The starting design was a 121-residue nanobody modelled against a bacterial diadenosine polyphosphate hydrolase. It lay across a target helix and the neighbouring strands, making contact mostly through CDR2 and the framework.

Target sequence: MNCPFCKINNVILETPLFKVIRDKYPVAPGHTLIIPKRHAVTYFDLTGEEVDELWTMVGEIKVGLDNEFEPDGYNVGFNVGETAGQTVMHCHIHIIPRYSGDMEDPRGGVRGVIPDKQKY

Starting nanobody: QVQLVESGGGSVQAGGSLRLSCAASGVTFGRKTTGWFRQAPGKQREFVAAIFRRLYLKYYADSVKGRFTITRDNAKNTMYLQMDSLKPEDTAVYYCNAKDDGGRRGKDEYWGQGTQVTVSS

In silico complex, binder last:
Amino acid sequence: MNCPFCKINNVILETPLFKVIRDKYPVAPGHTLIIPKRHAVTYFDLTGEEVDELWTMVGEIKVGLDNEFEPDGYNVGFNVGETAGQTVMHCHIHIIPRYSGDMEDPRGGVRGVIPDKQKY
Amino acid sequence: QVQLVESGGGSVQAGGSLRLSCAASGVTFGRKTTGWFRQAPGKQREFVAAIFRRLYLKYYADSVKGRFTITRDNAKNTMYLQMDSLKPEDTAVYYCNAKDDGGRRGKDEYWGQGTQVTVSS
Repeated sequence: MNCPFCKINNVILETPLFKVIRDKYPVAPGHTLIIPKRHAVTYFDLTGEEVDELWTMVGEIKVGLDNEFEPDGYNVGFNVGETAGQTVMHCHIHIIPRYSGDMEDPRGGVRGVIPDKQKY
Repeated sequence: QVQLVESGGGSVQAGGSLRLSCAASGVTFGRKTTGWFRQAPGKQREFVAAIFRRLYLKYYADSVKGRFTITRDNAKNTMYLQMDSLKPEDTAVYYCNAKDDGGRRGKDEYWGQGTQVTVSS
């Protein structure tokens, strides 16, 4: 099995349940992935304990990103299944720092997963 | 009143080591995200390392990762920064910081007065 997220060596930090890395193909400075050590395929395959720790980690990693990069906002999310754009079948949660001016009109946020429907 | 007092700064040659301490009164470090920032002459203050409030995880800036180690003794209400393999680029005033993570409108952020670290080549 050659899962790229099962064997990660360059971690920012690590807990018993998760590893944290910078995204190899960042969309913005500080783009960060939280990845369970267990090979769970999607967010919905996580245990209750994993889910609880994940969201505590999101909050604390946000503070670390605030300290290091001083972003103006964030998008946080994950993809489930190929139809939603999941390409690595090992669960990973994106934390994407956002900076004023990084997009001409960011209104709608995550609605932009379907670009023609981002604005409403 | 809250007071954060840094100590342990000084001059050292490149490749050397220093250990900074930050003793706190009026605030409980074990209930805060605490860390170190630094400011070199002519530059903006930059983040160095932190220990998070809830999970106590350690987070380092890339420039110091592998060379610096942050620790905290909650019983002594004191935080430390062990700085190894020092480079001239590490020359700066180092500041101790404590804060809430801001998730509930917490606005308490505290800074020390700073301690000078000078690394000569």

Residues are numbered sequentially along each chain, without an antibody scheme. In CDR2, F52, R54 and L55 gathered around target E60, while Y59 hydrogen-bonded to target R22 and E68. Framework residues F37 and F47 rested against target N67, which also made a hydrogen bond with K99 of CDR3. All structures and effects described here were computed, and none was measured in an experiment. Each variant was built on the best design so far, called the parent.

The first variant was F52I+L55V. F52 had rested on target E60 and G64, while L55 had contacted target T56, M57 and E60, with a backbone hydrogen bond to the last. The result was a large predicted loss, and the parent stayed. The variant could not be placed reliably on the target. Smaller, β-branched side chains may have covered the helix poorly, though the effects of the two replacements could not be separated.

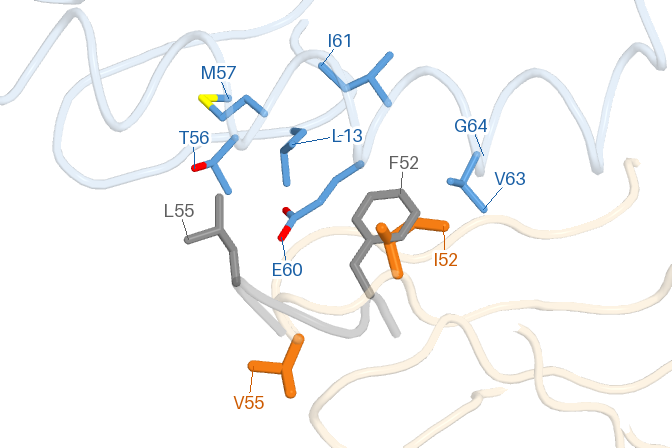
F52I+L55V near target T56, M57, E60 and G64, with old side chains in gray, new ones in orange and target residues in blue. These views use one predicted model apiece and draw its polar contacts as dashes; the text follows the consensus of the predictions, so the two can differ.

A50L+R53K changed CDR2 residues that had only grazed target N67 and E60, respectively. The predicted effect was positive, and this variant became the parent. L50 now packed against target N67, and K53 made a backbone hydrogen bond to target E60. Leucine plausibly bridged a gap that alanine left open, but either replacement could have supplied the gain.

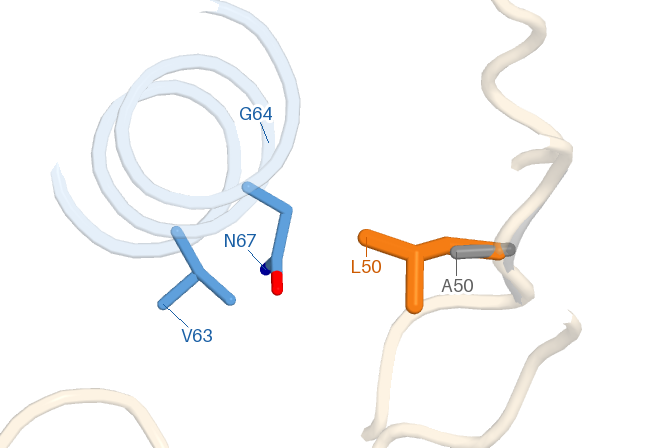
A50L beside target V63, G64 and N67.

Next came K58P, at a CDR2 position in faint contact with target I12 and L13. It was predicted to strengthen binding and was carried forward. Proline itself only brushed target L13, but binder F52 gained contact with target I61. Binder L55 and Y59 lost some packing, and binder D101 approached the like charge of target E60. These mixed changes did not explain the gain, although proline may have steadied the backbone.

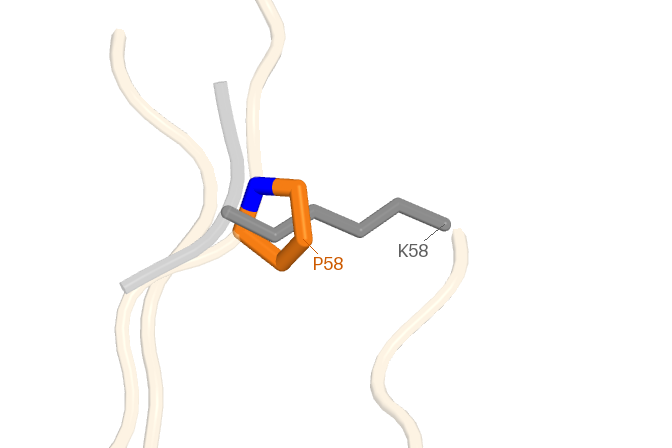
K58P, with no target residue close enough to be drawn.

L57E replaced a CDR2 leucine that lay against target L13. A predicted loss followed, so leucine stayed. Glutamate still reached L13, but the backbone hydrogen bond between binder K53 and target E60 disappeared. A charged group was probably a poorer partner for the hydrophobic side chain on the target strand.

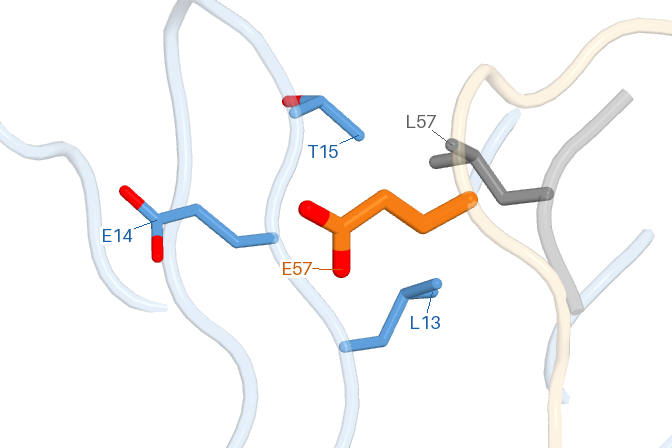
L57E alongside target L13, E14 and T15.

In CDR1, T33I altered a residue just within reach of target V63. Its predicted effect was negative, and it was dropped. Isoleucine packed against V63 and some CDR2 packing returned, but binder F37 lost target N67 and binder K65 lost its hydrogen bond to the backbone of target V11. The added contact may have shifted the nanobody at the framework's expense.

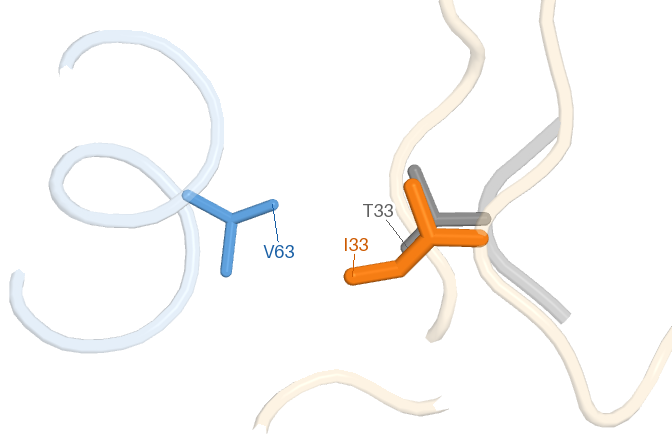
T33I next to target V63.

Y59D exchanged the CDR2 tyrosine that hydrogen-bonded to target R22 and E68 and leaned on target G64 and E68. This was predicted to weaken binding greatly, leaving the parent in place. No dependable arrangement of the complex emerged. Aspartate probably lacked the reach and ring surface for those interactions, and it would have brought a negative charge toward E68.

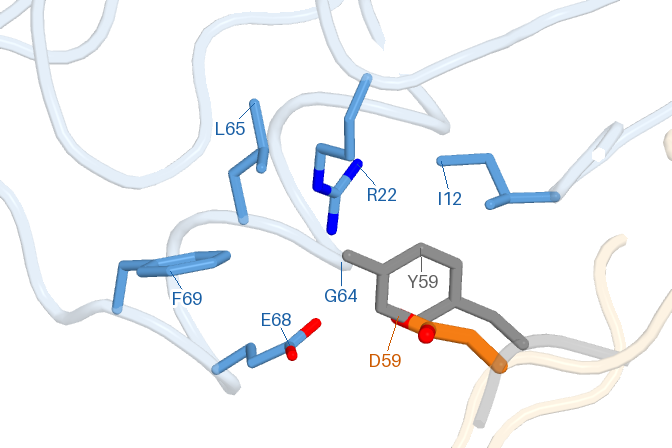
Y59D among target I12, R22, G64 and E68.

F52Y added a hydroxyl to the CDR2 ring, which by then sat against target L13, E60, I61 and G64. The variant gave a predicted loss and was set aside. Tyrosine kept L13 and E60 but gave up I61 and G64. Elsewhere, binder T33 and K99 gained target V63, while binder Y59 lost G64 and binder K65 lost its bond to target V11. This largely nonpolar site seemed to suit an unsubstituted phenyl ring better.

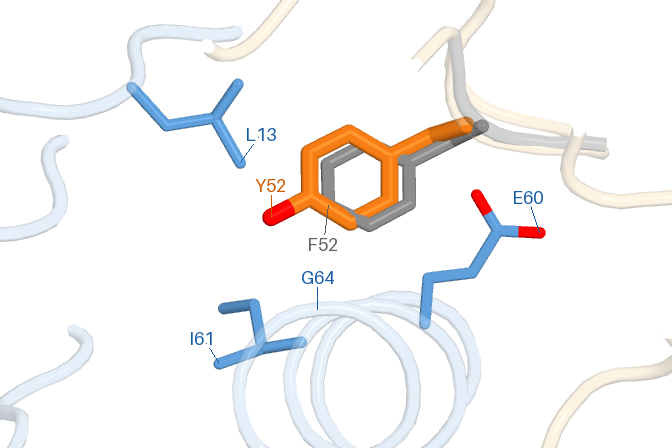
F52Y with target L13, E60, I61 and G64.

R54K+G102D combined replacements in CDR2 and CDR3. R54 had contacted target T56 and E60, with a backbone hydrogen bond to E60, whereas G102 had no consistent partner. Together they produced a predicted gain and entered the parent. K54 preserved the arginine's contacts, and D102 skimmed target G59, E60 and V63. Binder L50 loosened from target N67, and binder D101 no longer sat close to E60. Reduced charge repulsion may have helped, but neither replacement could be credited alone.

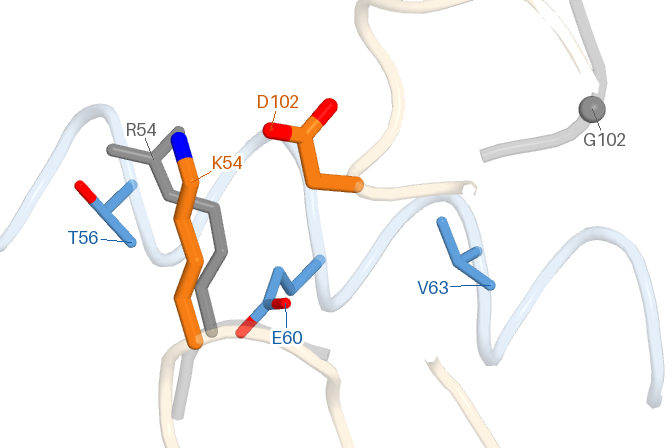
R54K+G102D with target T56, E60 and V63.

L57Y+D102L involved two lightly engaged residues, L57 near target L13, E14 and T15, and D102 near the target helix. The predicted effect was strongly negative, and neither was kept. Y57 packed against target L13, T15 and P16, L102 remained peripheral, and binder D62 lost a backbone hydrogen bond to target E68. Since packing also increased elsewhere in CDR2, the contacts did not readily explain so large a loss.

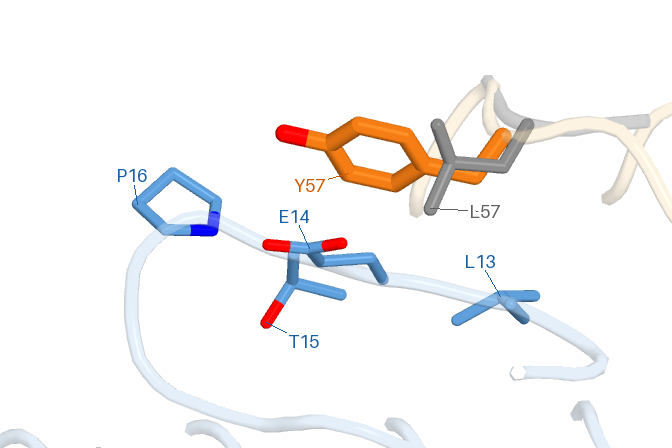
L57Y beside target L13, E14, T15 and P16.

In F52Q+D101M, the outgoing phenylalanine had touched target L13, E60 and I61, and the CDR3 aspartate had touched target V63. The parent was retained after a large predicted loss. M101 kept V63. Q52 hydrogen-bonded to the backbone of E60 and contacted V63 but left L13 and I61, while binder K53 lost its bond to E60. The new polar interaction probably could not make up for the ring's packing, although methionine may also have contributed.

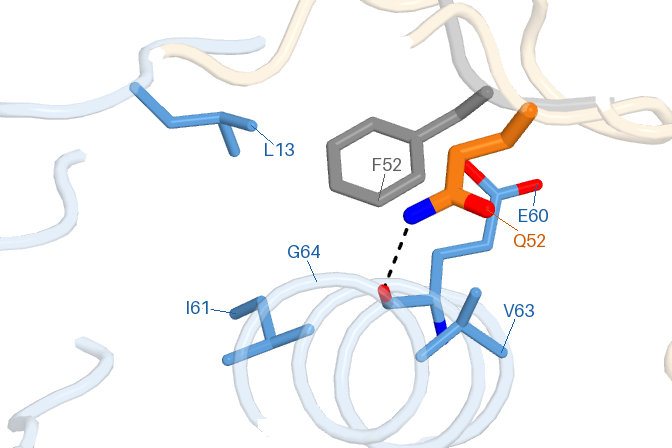
F52Q amid target L13, E60, I61, V63 and G64.

L50F enlarged a CDR2 side chain that now only grazed target V63, G64 and N67. It was predicted to weaken binding, and leucine remained. Phenylalanine packed against those same residues, but binder D62 lost its backbone hydrogen bond to target E68. The ring may have been too bulky to fit without disturbing the framework's position.

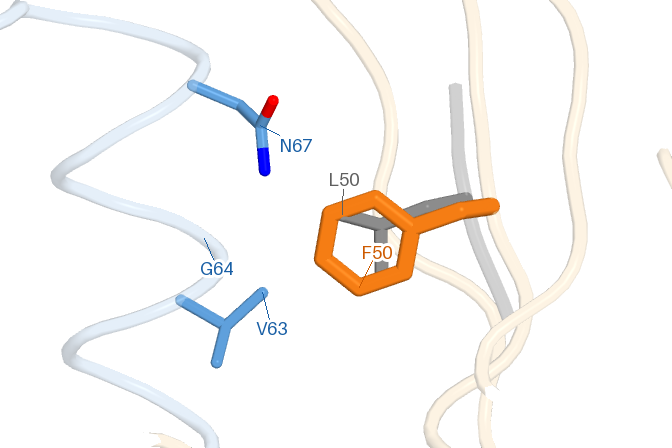
L50F facing target V63, G64 and N67.

K53I+K99I replaced two lysines, K53 with its backbone hydrogen bond to target E60 and K99 with its hydrogen bond to target N67. The pair brought a predicted loss and was discarded. I53 retained the backbone bond, whereas I99 scarcely reached N67, and binder D101 lost target V63. Position 99 was the likelier cause, because an isoleucine side chain cannot donate a hydrogen bond, but it was not tested alone.

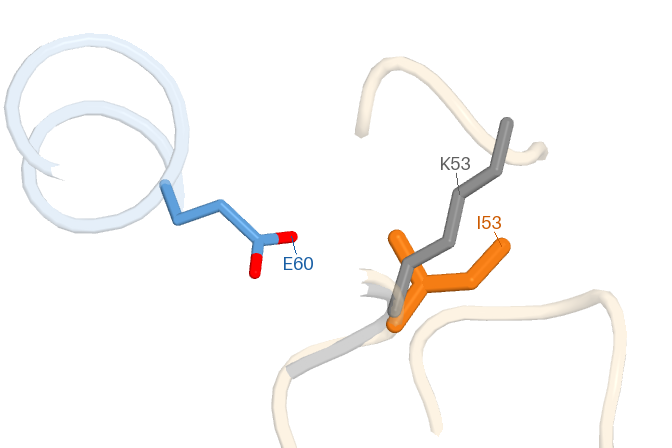
K53I near target E60.

L55Y+Y59H changed both the leucine lying on target M57 and E60 and the tyrosine bonded to target R22 and E68. The predicted loss was large, so the parent stood. The complex had no trustworthy pose from which to read contacts. Histidine may have been too short to reproduce tyrosine's bonds, consistent with Y59D, and the larger residue at binder position 55 may also have fitted poorly.

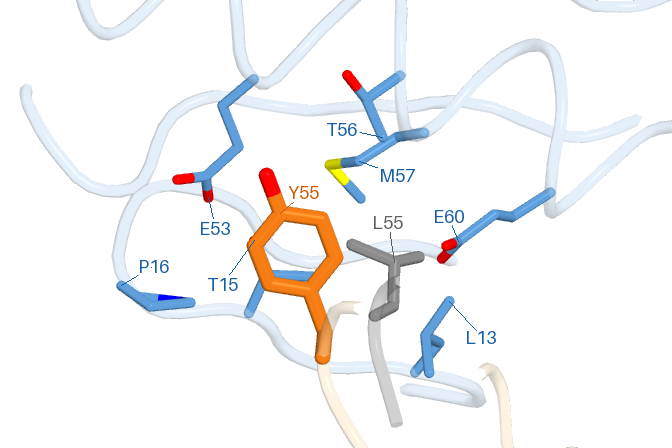
L55Y surrounded by target L13, T15, T56, M57 and E60.

F52W+L55F enlarged the CDR2 residues that together covered target L13, M57, E60 and I61. The combination was predicted to weaken binding sharply and went no further. Again, the nanobody could not be positioned with confidence. As the smaller pair had also fared badly, this patch appeared to require a particular shape as well as hydrophobicity.

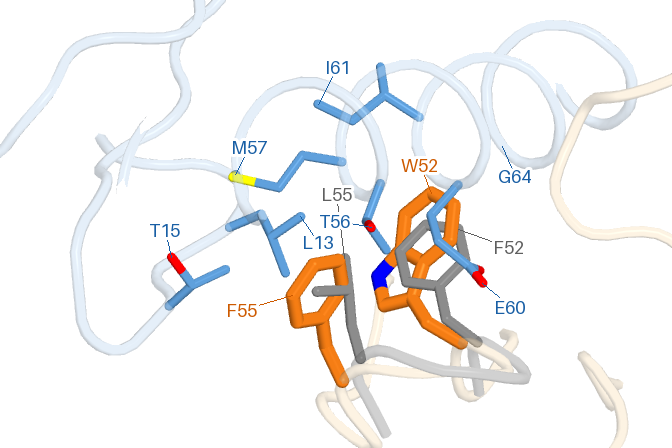
F52W+L55F with target L13, M57, E60 and I61.

G103Y put a ring on a CDR3 glycine that had lightly brushed target G59, K62 and V63. The predicted effect was negative, and glycine was kept. Tyrosine found no lasting partner, although binder L50 and F52 gained some packing. The contacts offered no clear explanation, but the loop may have needed glycine's flexibility.

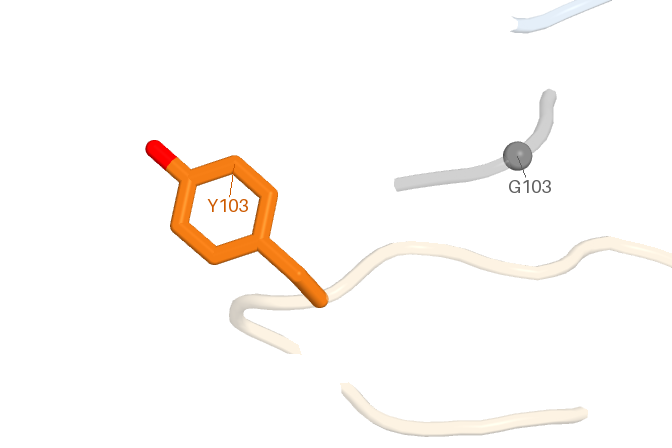
G103Y with the old binder laid onto the new pose and no target residue close enough to be drawn.

K54Y+L55V altered adjacent CDR2 residues that had touched target T56 and M57, respectively, each also making a backbone hydrogen bond to target E60. A large predicted loss left the parent unchanged. Both backbone bonds survived, Y54 hydrogen-bonded to target E53, V55 added target L13 and T15, and binder Y56 engaged target E14 and T15. However, binder D62 lost its bond to target E68, and binder D101 lost target V63. The new CDR2 contacts may have drawn the nanobody away from its seat farther along the helix.

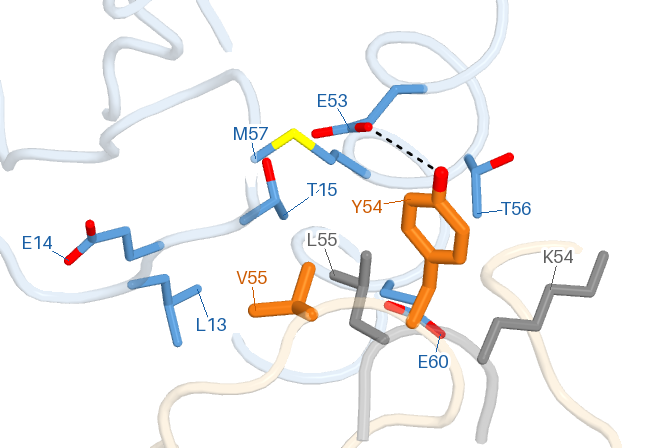
K54Y+L55V near target L13, E14, T15, E53, T56, M57 and E60.

The best design overall carried A50L+R53K+R54K+K58P+G102D. It showed a large predicted gain over the start, and its interface was modelled with confidence.

Final nanobody: QVQLVESGGGSVQAGGSLRLSCAASGVTFGRKTTGWFRQAPGKQREFVALIFKKLYLPYYADSVKGRFTITRDNAKNTMYLQMDSLKPEDTAVYYCNAKDDDGRRGKDEYWGQGTQVTVSS

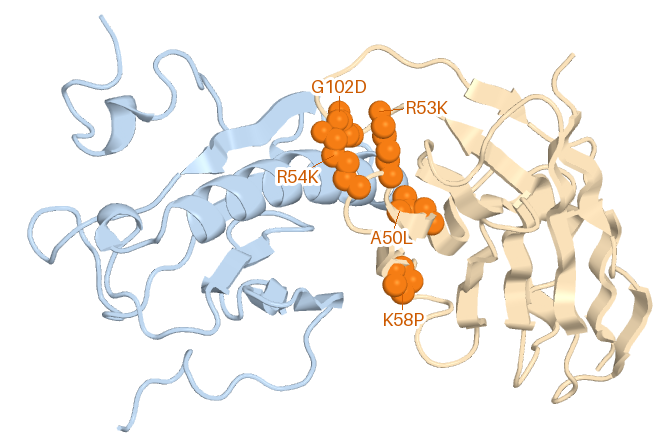
The whole final complex, with the target in pale blue, the binder in pale orange and side chains that differ from the start as orange spheres.

For this target, the predictions favored a CDR2 fitted closely around target E60, with backbone hydrogen bonds at binder positions 53 to 55. They favored phenylalanine at binder position 52 against target L13 and I61, and tyrosine at 59 reaching target R22 and E68. Leucine at binder position 55, lying on target M57, and lysine at 99, bonded to target N67, also appeared preferable, although both were replaced only in pairs. Binder F37 and F47 supplied aromatic packing around target N67 and were never varied.

Around that core, the predictions favored proline at binder position 58 and the pairs L50 with K53 and K54 with D102. They disfavored resizing the binder's F52 and L55 together, adding polarity at 52, placing acids at 57 or 59, and adding bulk at 33, at 103 or beyond leucine at 50. Extra local packing often came with a predicted loss when framework contacts gave way, so the favored binder held target E60 while staying engaged with target N67 and E68.